A helical minibinder against biphenyl-2,3-diol 1,2-dioxygenase 2

The surface covered by this binder consists of a helix and the loops on either side of it, near the C-terminus of bacterial biphenyl-2,3-diol 1,2-dioxygenase 2. The helix presents alanines and a valine among charged and polar side chains, and the preceding loop is rich in proline and valine.

Target sequence: MRKGLSFSHVGFYVCDIQRMARFYTELLEFTITDSGKLTGPSGDLELIFLSRDPQEHHQIVLATGRPDTSGFNVINQISLRADSLATLKGLYARLTDAGATDIHPITHGNAVSIYARDPEGNRLELFIDTPWYVSQPMRVPVDFSQPDDVLMAAVEAHARQLPGFEPRATWQARMAERMGMQ

Starting sequence of the 68-residue binder: VNDDLENEILTPERRRIYEAVLRTFERFLRDAEAELRDGPPEDRAMVREEIKHIKKFIRVLRRVLARN

In silico complex, binder last:
Amino acid sequence: MRKGLSFSHVGFYVCDIQRMARFYTELLEFTITDSGKLTGPSGDLELIFLSRDPQEHHQIVLATGRPDTSGFNVINQISLRADSLATLKGLYARLTDAGATDIHPITHGNAVSIYARDPEGNRLELFIDTPWYVSQPMRVPVDFSQPDDVLMAAVEAHARQLPGFEPRATWQARMAERMGMQ
Amino acid sequence: VNDDLENEILTPERRRIYEAVLRTFERFLRDAEAELRDGPPEDRAMVREEIKHIKKFIRVLRRVLARN
């Protein structure tokens, strides 16, 4: 383990905290670990704490106070790792059934991903790692209607002809050296 | 990159998979070209880069299939 900091969680303001909590609990299967109100100079701030890991009290914190959903999002995306392609395909189907549109699966070579919007338009990436690395940035579409072996063969074959292609473990070892973790 | 893909010797099953992948990417190319024409202007640079990658992969797949 690298000494020092590690990433822990993100918190953000929402307009409709109940609708946002339902999205994260019902579609992304987070658990509400705590909730409550803080009283401040501008009135009550309601908080909902969400996690999928019992060792983390929260991974996401929702806070009331977002004025509206128009305008520019300073945070481009929040990314969540799925444990398998089957889980990712299941999430794709669930989001589509819930009325989400334009959720196109893609690959970065080192990941297979879907991009979606939460109910207030914040961009989410849900993804799996692949066994490969290729030079970033890069993205092309994938076809989730194909069997898993055909899909992954396409991802592999495409990655093999890209700049910087190598096994992910080889890239990770080189990066550990650059980070002083030898 | 050394293109190990172009040198692959294909089993009949692998050939059928790559033929399916080629058809999928030919459809992706048509969809991406339509998106460049009709889609949001802010996406155009990203879509152009996507088309470039799709076209390259189609050419590589065609060569591999032709050699097997």
């Amino acid at each position: 383990m690298r000494k020092g900091l590690s990433f822990s969680h993100v918190g953000f303001y929402v307009c409709d905290i109940q609708r946002m909590a339902r999205f994260y609990t019902e579609l992304l299967e987070f658990t509400i670990t705590d909730s409550g109100k803080l009283t401040g100079p501008s009135g009550d701030l309601e908080l909902i704490f969400l996690s999928r890991d019992p060792q983390e009290h929260h991974q996401i914190v929702l806070a009331t106070g977002r004025p509206d959903t128009s305008g520019f999002n300073v945070i481009n995306q929040i990314s969540l790792r799925a444990d398998s392609l089957a889980t990712l395909k299941g999430l794709y189907a669930r989001l589509t059934d819930a009325g989400a549109t334009d959720i196109h699966p893609i690959t970065h070579g080192n990941a297979v991903s879907i991009y979606a919007r939460d109910p207030e338009g914040n961009r989410l990436e849900l993804f799996i790692d692949t066994p490969w690395y290729v030079s970033q940035p890069m993205r092309v579409p994938v076809d989730f209607s194909q069997p898993d072996d055909v899909l992954m063969a396409a991802v592999e074959a495409h990655a093999r002809q890209l700049p910087g292609f190598e096994p992910r473990a080889t890239w990770q070892a080189r990066m550990a050296e650059r980070m002083g973790m030898q | 990159v050394n293109d190990d893909l172009e040198n692959e010797i294909l089993t009949p099953e692998r050939r059928r998979i790559y033929e399916a992948v080629l058809r999928t990417f030919e459809r992706f190319l048509r969809d991406a070209e339509a998106e460049l024409r009709d889609g949001p202007p802010e996406d155009r640079a990203m879509v152009r880069e996507e088309i470039k990658h799709i076209k390259k992969f189609i050419r590589v797949l065609r060569r591999v299939l032709a050699r097997n």

The binder's first helix lays I17, Y18 and V21 against the target helix, and T24, F25 and F28 against the preceding loop. Its second helix contributes E50, I54, K56, F57 and V60, while its N-terminal loop reaches target R160.

Nothing here is measured in a laboratory: the structures are predicted, and each effect is judged by the model's score for the interface. Each round is compared with the baseline, the best design so far.

Round 1 makes the substitution F28N in the first helix, and predicted binding is reduced. The phenylalanine lies across target P141, V142 and D143. Asparagine exchanges that packing for a hydrogen bond to the backbone of P141, and binder L5 also loses contact with target Q161. The hydrogen bond probably does not repay the loss of a broad nonpolar face against the loop. F28 stays.

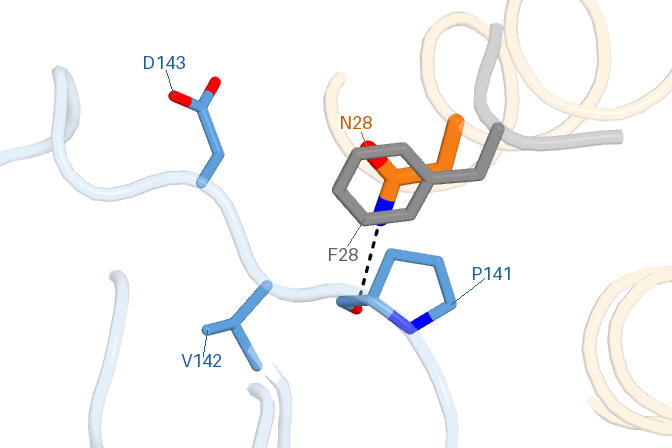
F28N beside target P141, V142 and D143, with the old side chain in gray, the new one in orange and target residues in blue. These views use one predicted model apiece and draw its polar contacts as dashes; the text counts only contacts that most of the models share.

Round 2 combines E8K+R27Q+F28L+E50R, which is predicted to destabilize the complex greatly. In the baseline, binder E8 and R27 form salt bridges with target R160 and D143, respectively, and both F28 and E50 rest against target P141. The model cannot place the variant reliably, so its contacts are unknown. Reversing or removing paired charges could be costly, as could shrinking the ring to leucine, but these effects cannot be separated.

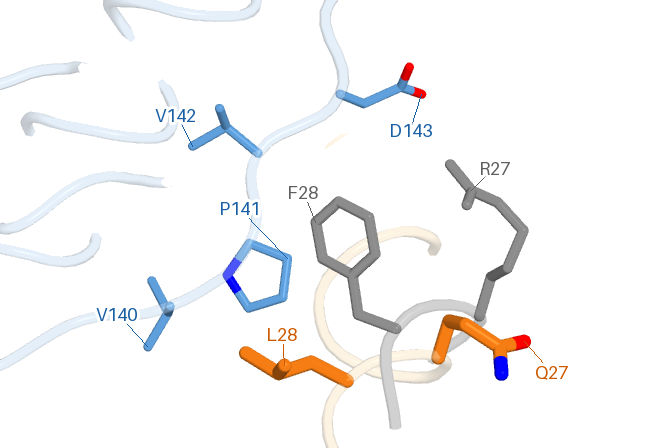
F28L and R27Q beside target V140, P141, V142 and D143.

In round 3, F57Q in the second helix makes the design much less likely to bind, by the model. The ring normally covers A157, H158 and Q161 on the target helix, and no dependable arrangement emerges with glutamine. A small target residue such as alanine lets a flat ring approach closely, and a flexible polar amide is presumably a poor replacement.

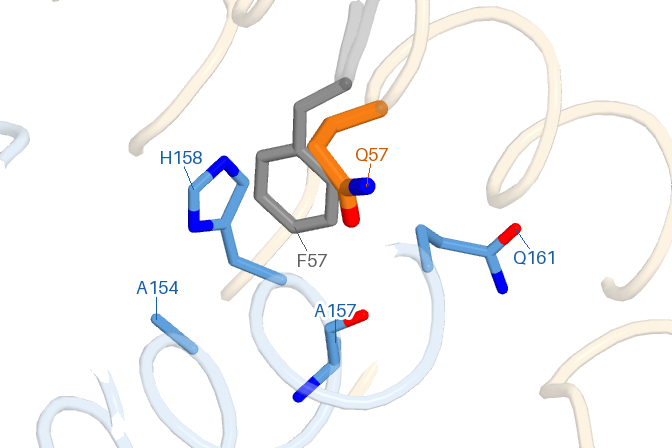
F57Q beside target A154, A157, H158 and Q161.

Round 4 tests R14N, and the variant is far inferior by the score. Binder R14, in the first helix, forms a salt bridge with target E156 while lying near the like charge of target R160. The variant's position is uncertain, but asparagine is short and neutral. The result suggests that the salt bridge is worth more than any relief from repulsion.

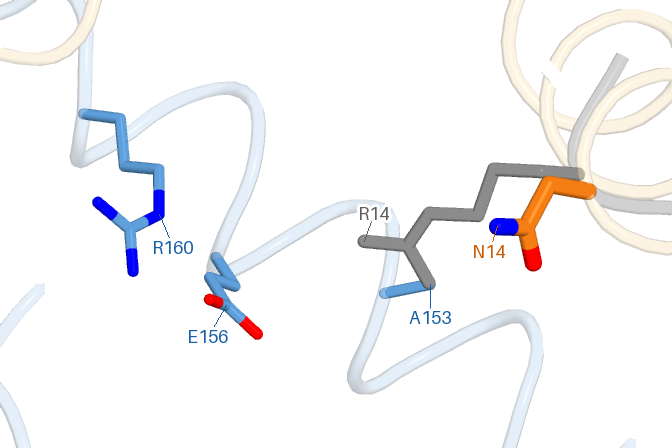
R14N beside target A153, E156 and R160.

With E8L+I17V+Y18I+R27Y in round 5, predicted binding is sharply reduced. Binder I17 and Y18 originally sit against target V150 and A157, and both become smaller. The other substitutions remove the charges that pair with target R160 and D143. No trustworthy complex results, and the loss may come from packing, charge pairing or both.

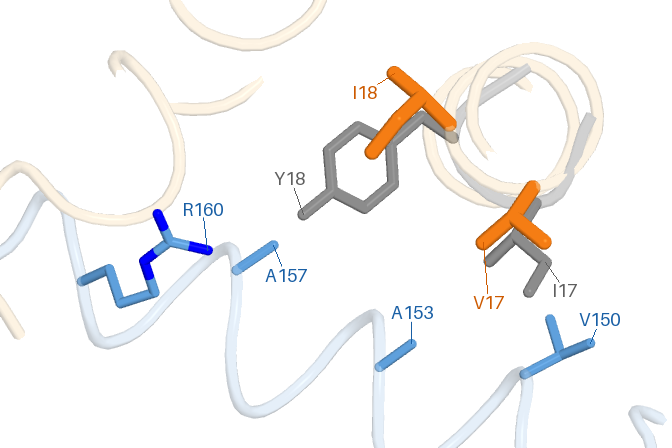
I17V and Y18I, superimposed on the baseline's pose, with target V150, A153, A157 and R160.

Round 6 introduces N2Q+R14L+F25M+E50G and is predicted to destabilize the complex severely. Binder N2 only grazes target R160, whereas R14 pairs with target E156, F25 meets V140 and E50 meets P141. The new contacts cannot be assigned. Losing R14 recalls round 4, although a missing ring and a helix-loosening glycine may also matter.

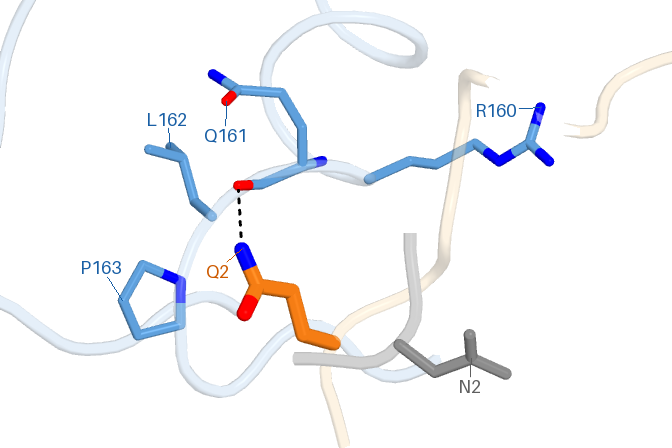
N2Q beside target R160, Q161, L162 and P163.

Round 7, V1I+N2R+E8V+R14Q, gives a design that is much inferior by the score. The binder's V1 and N2 have only glancing contact with target F165 and R160, so the loss of the charges at E8 and R14, partners of target R160 and E156, is the more plausible cause. That remains an inference, since the model finds no convincing placement.

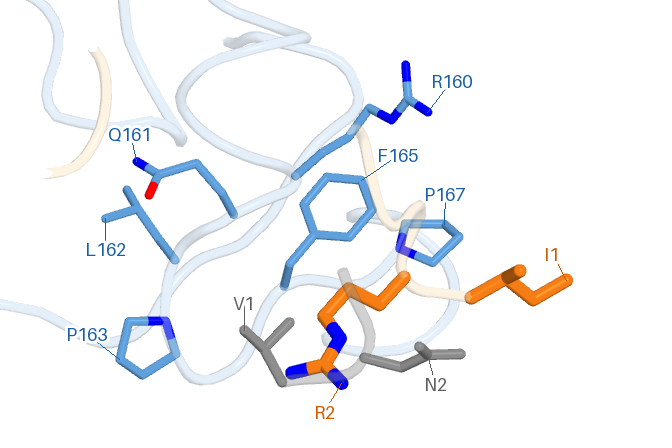
N2R and V1I, superimposed on the baseline's pose, with target residues including R160, F165 and P167.

Round 8 applies L5R+E50D+H53S+F57Y, and by the model the binder is far less likely to bind. Binder L5 ordinarily nestles among target A157, R160 and Q161, where an arginine might be repelled by R160. The set also shortens E50 beside target P141, trims the lightly engaged H53 and adds a hydroxyl to F57. With no reliable structure, none can be singled out.

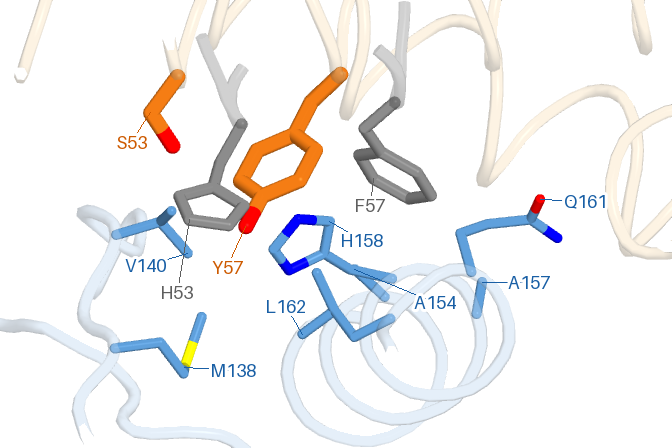
F57Y and H53S beside target residues including M138, V140, A157, H158 and Q161.

In round 9, D3S+V21A+F25I+R27Y greatly reduces predicted binding. Binder D3 hardly reaches target R160, but V21 and F25 fit against target A154 and V140, and R27 pairs with D143. Smaller side chains could leave gaps in this nonpolar patch, and tyrosine cannot replace a positive charge. The predicted complex is too uncertain to confirm either idea.

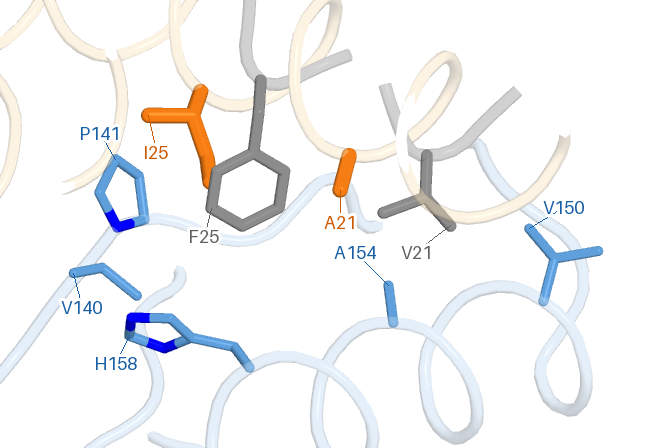
V21A and F25I beside target V140, P141, V150, A154 and H158.

Round 10 brings D4S+Y18F+F25D+R27Y, and the predicted destabilization is large. Binder D4 bonds to target R160 through the backbone and Y18 leans on target A157, roles that serine and phenylalanine might preserve. Placing a carboxylate where F25 meets target V140 looks more harmful, as does losing the R27 salt bridge, though the variant yields no dependable contacts.

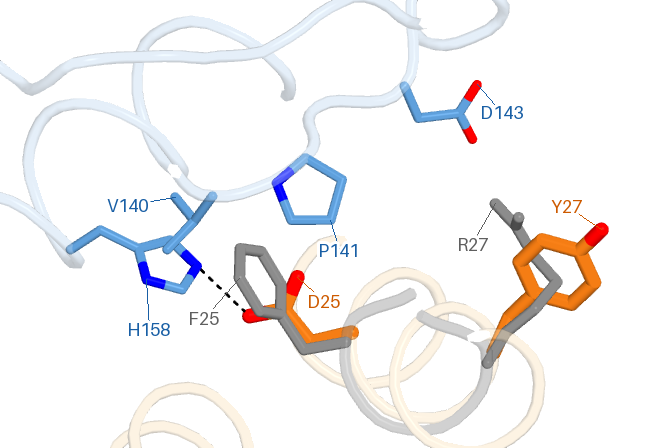
F25D and R27Y beside target V140, P141, D143 and H158.

Round 11 tries L5M+R14K+R27I+F57Y, which proves far inferior by the score. The substitutions at L5, R14 and F57 keep the general character of side chains facing the target helix, while R27I removes the charge opposite target D143. The model again fails to settle on a complex. Every variant lacking R27 has fared badly, but always in the company of other substitutions.

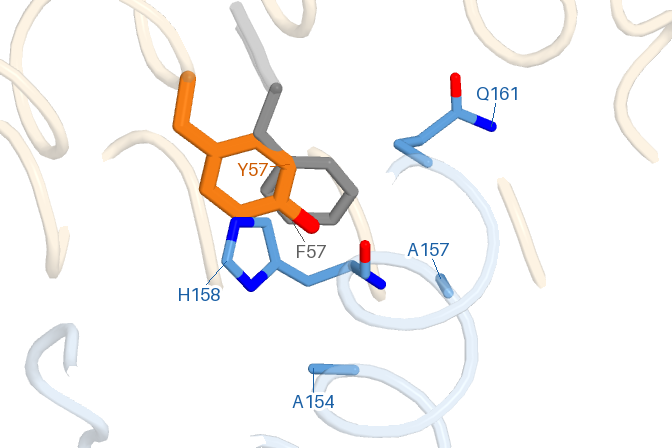
F57Y beside target A154, A157, H158 and Q161.

Round 12 makes F57L alone, and predicted binding is reduced. Leucine keeps the contacts with target A157 and H158 but not Q161. Elsewhere, binder A20, V21 and F25 gain packing against target V150, A153 and A154, respectively, while binder L5 leaves target R160 and Q161 and E8 loses its salt bridge. Leucine does less harm than glutamine, which suggests that nonpolar character supplies part of what is needed and the ring's size the rest.

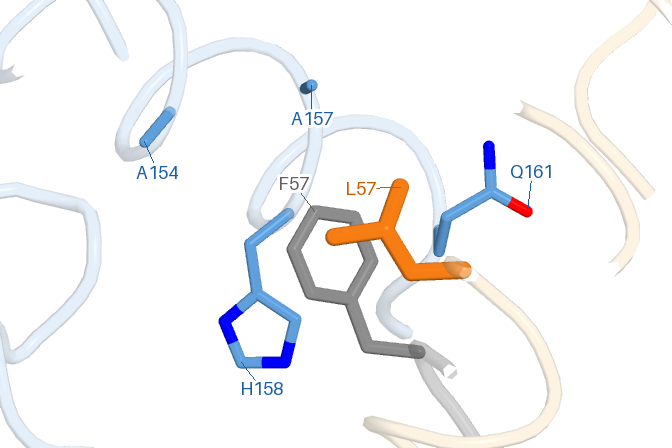
F57L beside target A154, A157, H158 and Q161.

In round 13, L5Y is predicted to destabilize the complex strongly. This leucine of the binder's N-terminal loop fits against target A157, R160 and Q161. Tyrosine may be too bulky for that space, although no reliable structure shows it. The starting design is still the baseline.

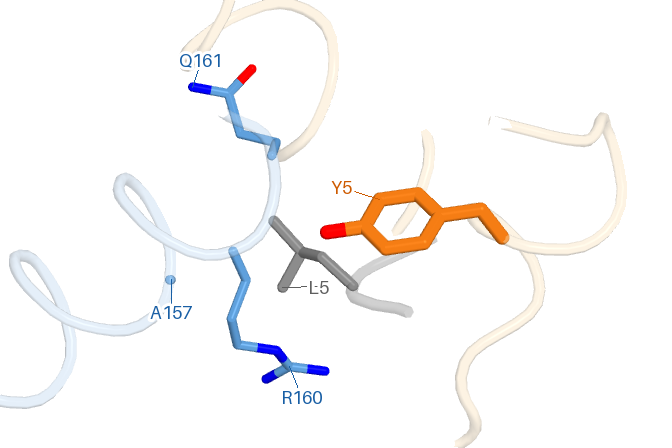
L5Y, superimposed on the baseline's pose, with target A157, R160 and Q161.

Round 14 makes A20R in the first helix, and predicted binding is improved. Alanine has no persistent contact with the target. Arginine forms a hydrogen bond to target Q146 and lies along P147 and V150. Its hydrocarbon stem and polar tip appear to suit a site where nonpolar residues adjoin an amide. A20R joins the baseline.

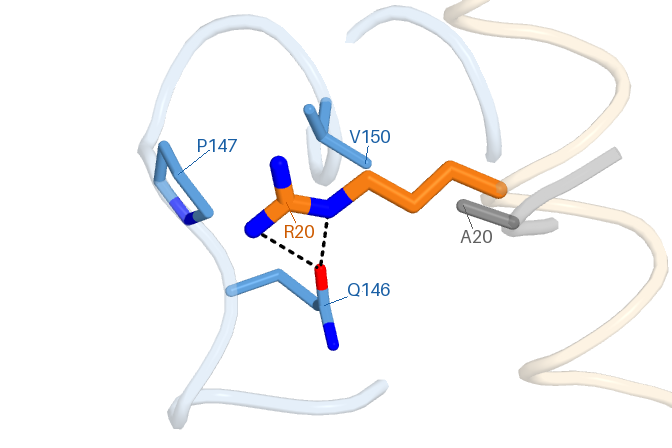
A20R beside target Q146, P147 and V150.

Round 15 repeats F57L on this new baseline, and the design is much less likely to bind, by the model. Leucine again holds target A157 and H158 and gives up Q161. Binder H53 gains contact with target L162, but E8 loses its salt bridge to target R160 and Y18 comes away from A157. The salt bridge is lost in both backgrounds, so F57 may help to position other parts of the interface. It is retained.

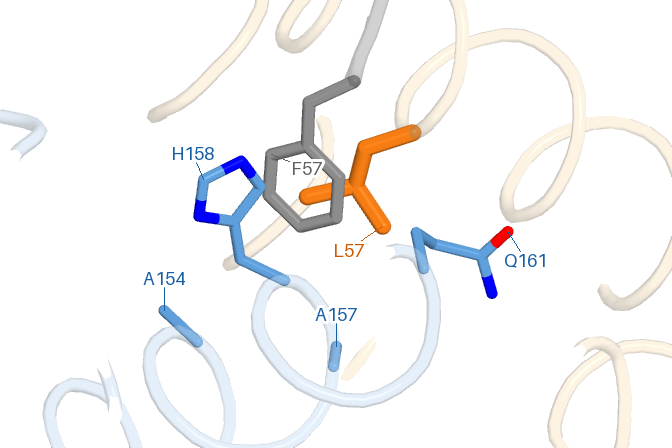
F57L with target A154, A157, H158 and Q161.

Round 16 introduces K56P in the second helix, which is predicted to stabilize the complex. K56 bonds to the backbone of target Q161 in the starting design, but in the current baseline it only brushes that residue, as does proline. The gains lie elsewhere: binder F25 now meets target H158, and binder H53 gains packing against target M138 and a backbone hydrogen bond to H158. Proline usually disturbs a helix, and here a local adjustment may seat its neighbours better, but its own contacts do not explain the result. K56P is carried forward with A20R.

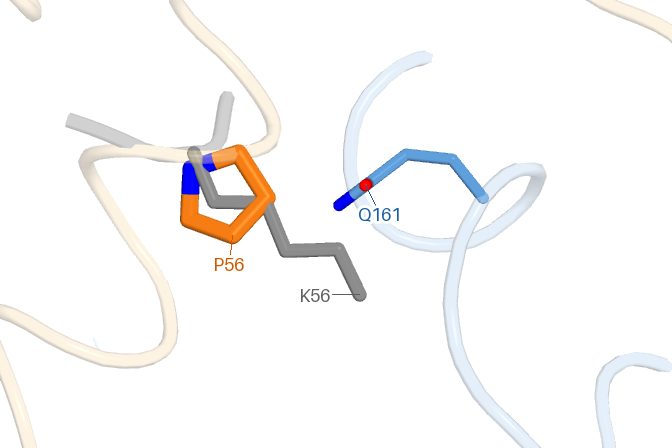
K56P beside target Q161.

Round 17 combines V1N+D3H+L5I+H53Y, and the variant is superior by the score. Binder position 1 has no lasting contact before or after. H3 keeps the aspartate's packing against target F165 and adds a backbone hydrogen bond to R160, while I5 touches target A157 and R160 just as the baseline's leucine does. Y53 retains target M138 and the backbone bond to H158, and exchanges V140 for L162. Better anchoring of the N-terminal loop or the larger ring at position 53 could be responsible, but neither is tested alone. All four substitutions are kept.

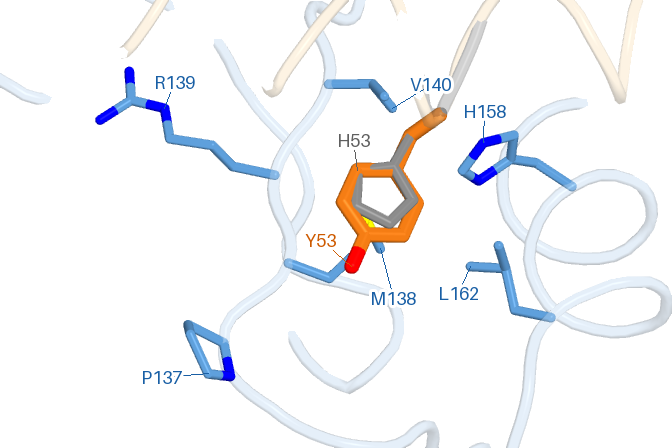
H53Y beside target residues including M138, V140, H158 and L162.

The best design overall carries V1N+D3H+L5I+A20R+H53Y+K56P. Its predicted binding is greatly improved over the start, and the model is confident of its interface.

Final sequence: NNHDIENEILTPERRRIYERVLRTFERFLRDAEAELRDGPPEDRAMVREEIKYIKPFIRVLRRVLARN

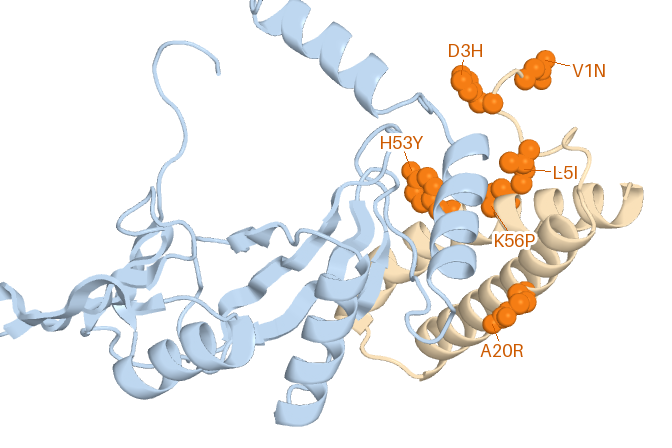
The whole final complex, with the target in pale blue, the binder in pale orange and side chains that differ from the start as orange spheres.

Against this target, the predictions favor a nonpolar face that spans the helix and the preceding loop. The clearest preferences are for phenylalanine at binder position 57, over target A157, H158 and Q161, and at position 28, over target P141 to D143. Binder I17, Y18, V21 and F25 complete that face, with leucine or isoleucine at position 5. Around it, the favored design pairs binder E8 with target R160, R14 with E156, R27 with D143 and E50 with R139, although only R14 among these is tested singly. Arginine at position 20 extends the interface to target Q146 and P147. Proline at 56 is favored in the background tested, and H3 and Y53 are supported only as part of a set. The predictions argue against smaller or polar side chains at 28 and 57, tyrosine at 5 and asparagine at 14, and against combinations that strip away the binder's salt bridges.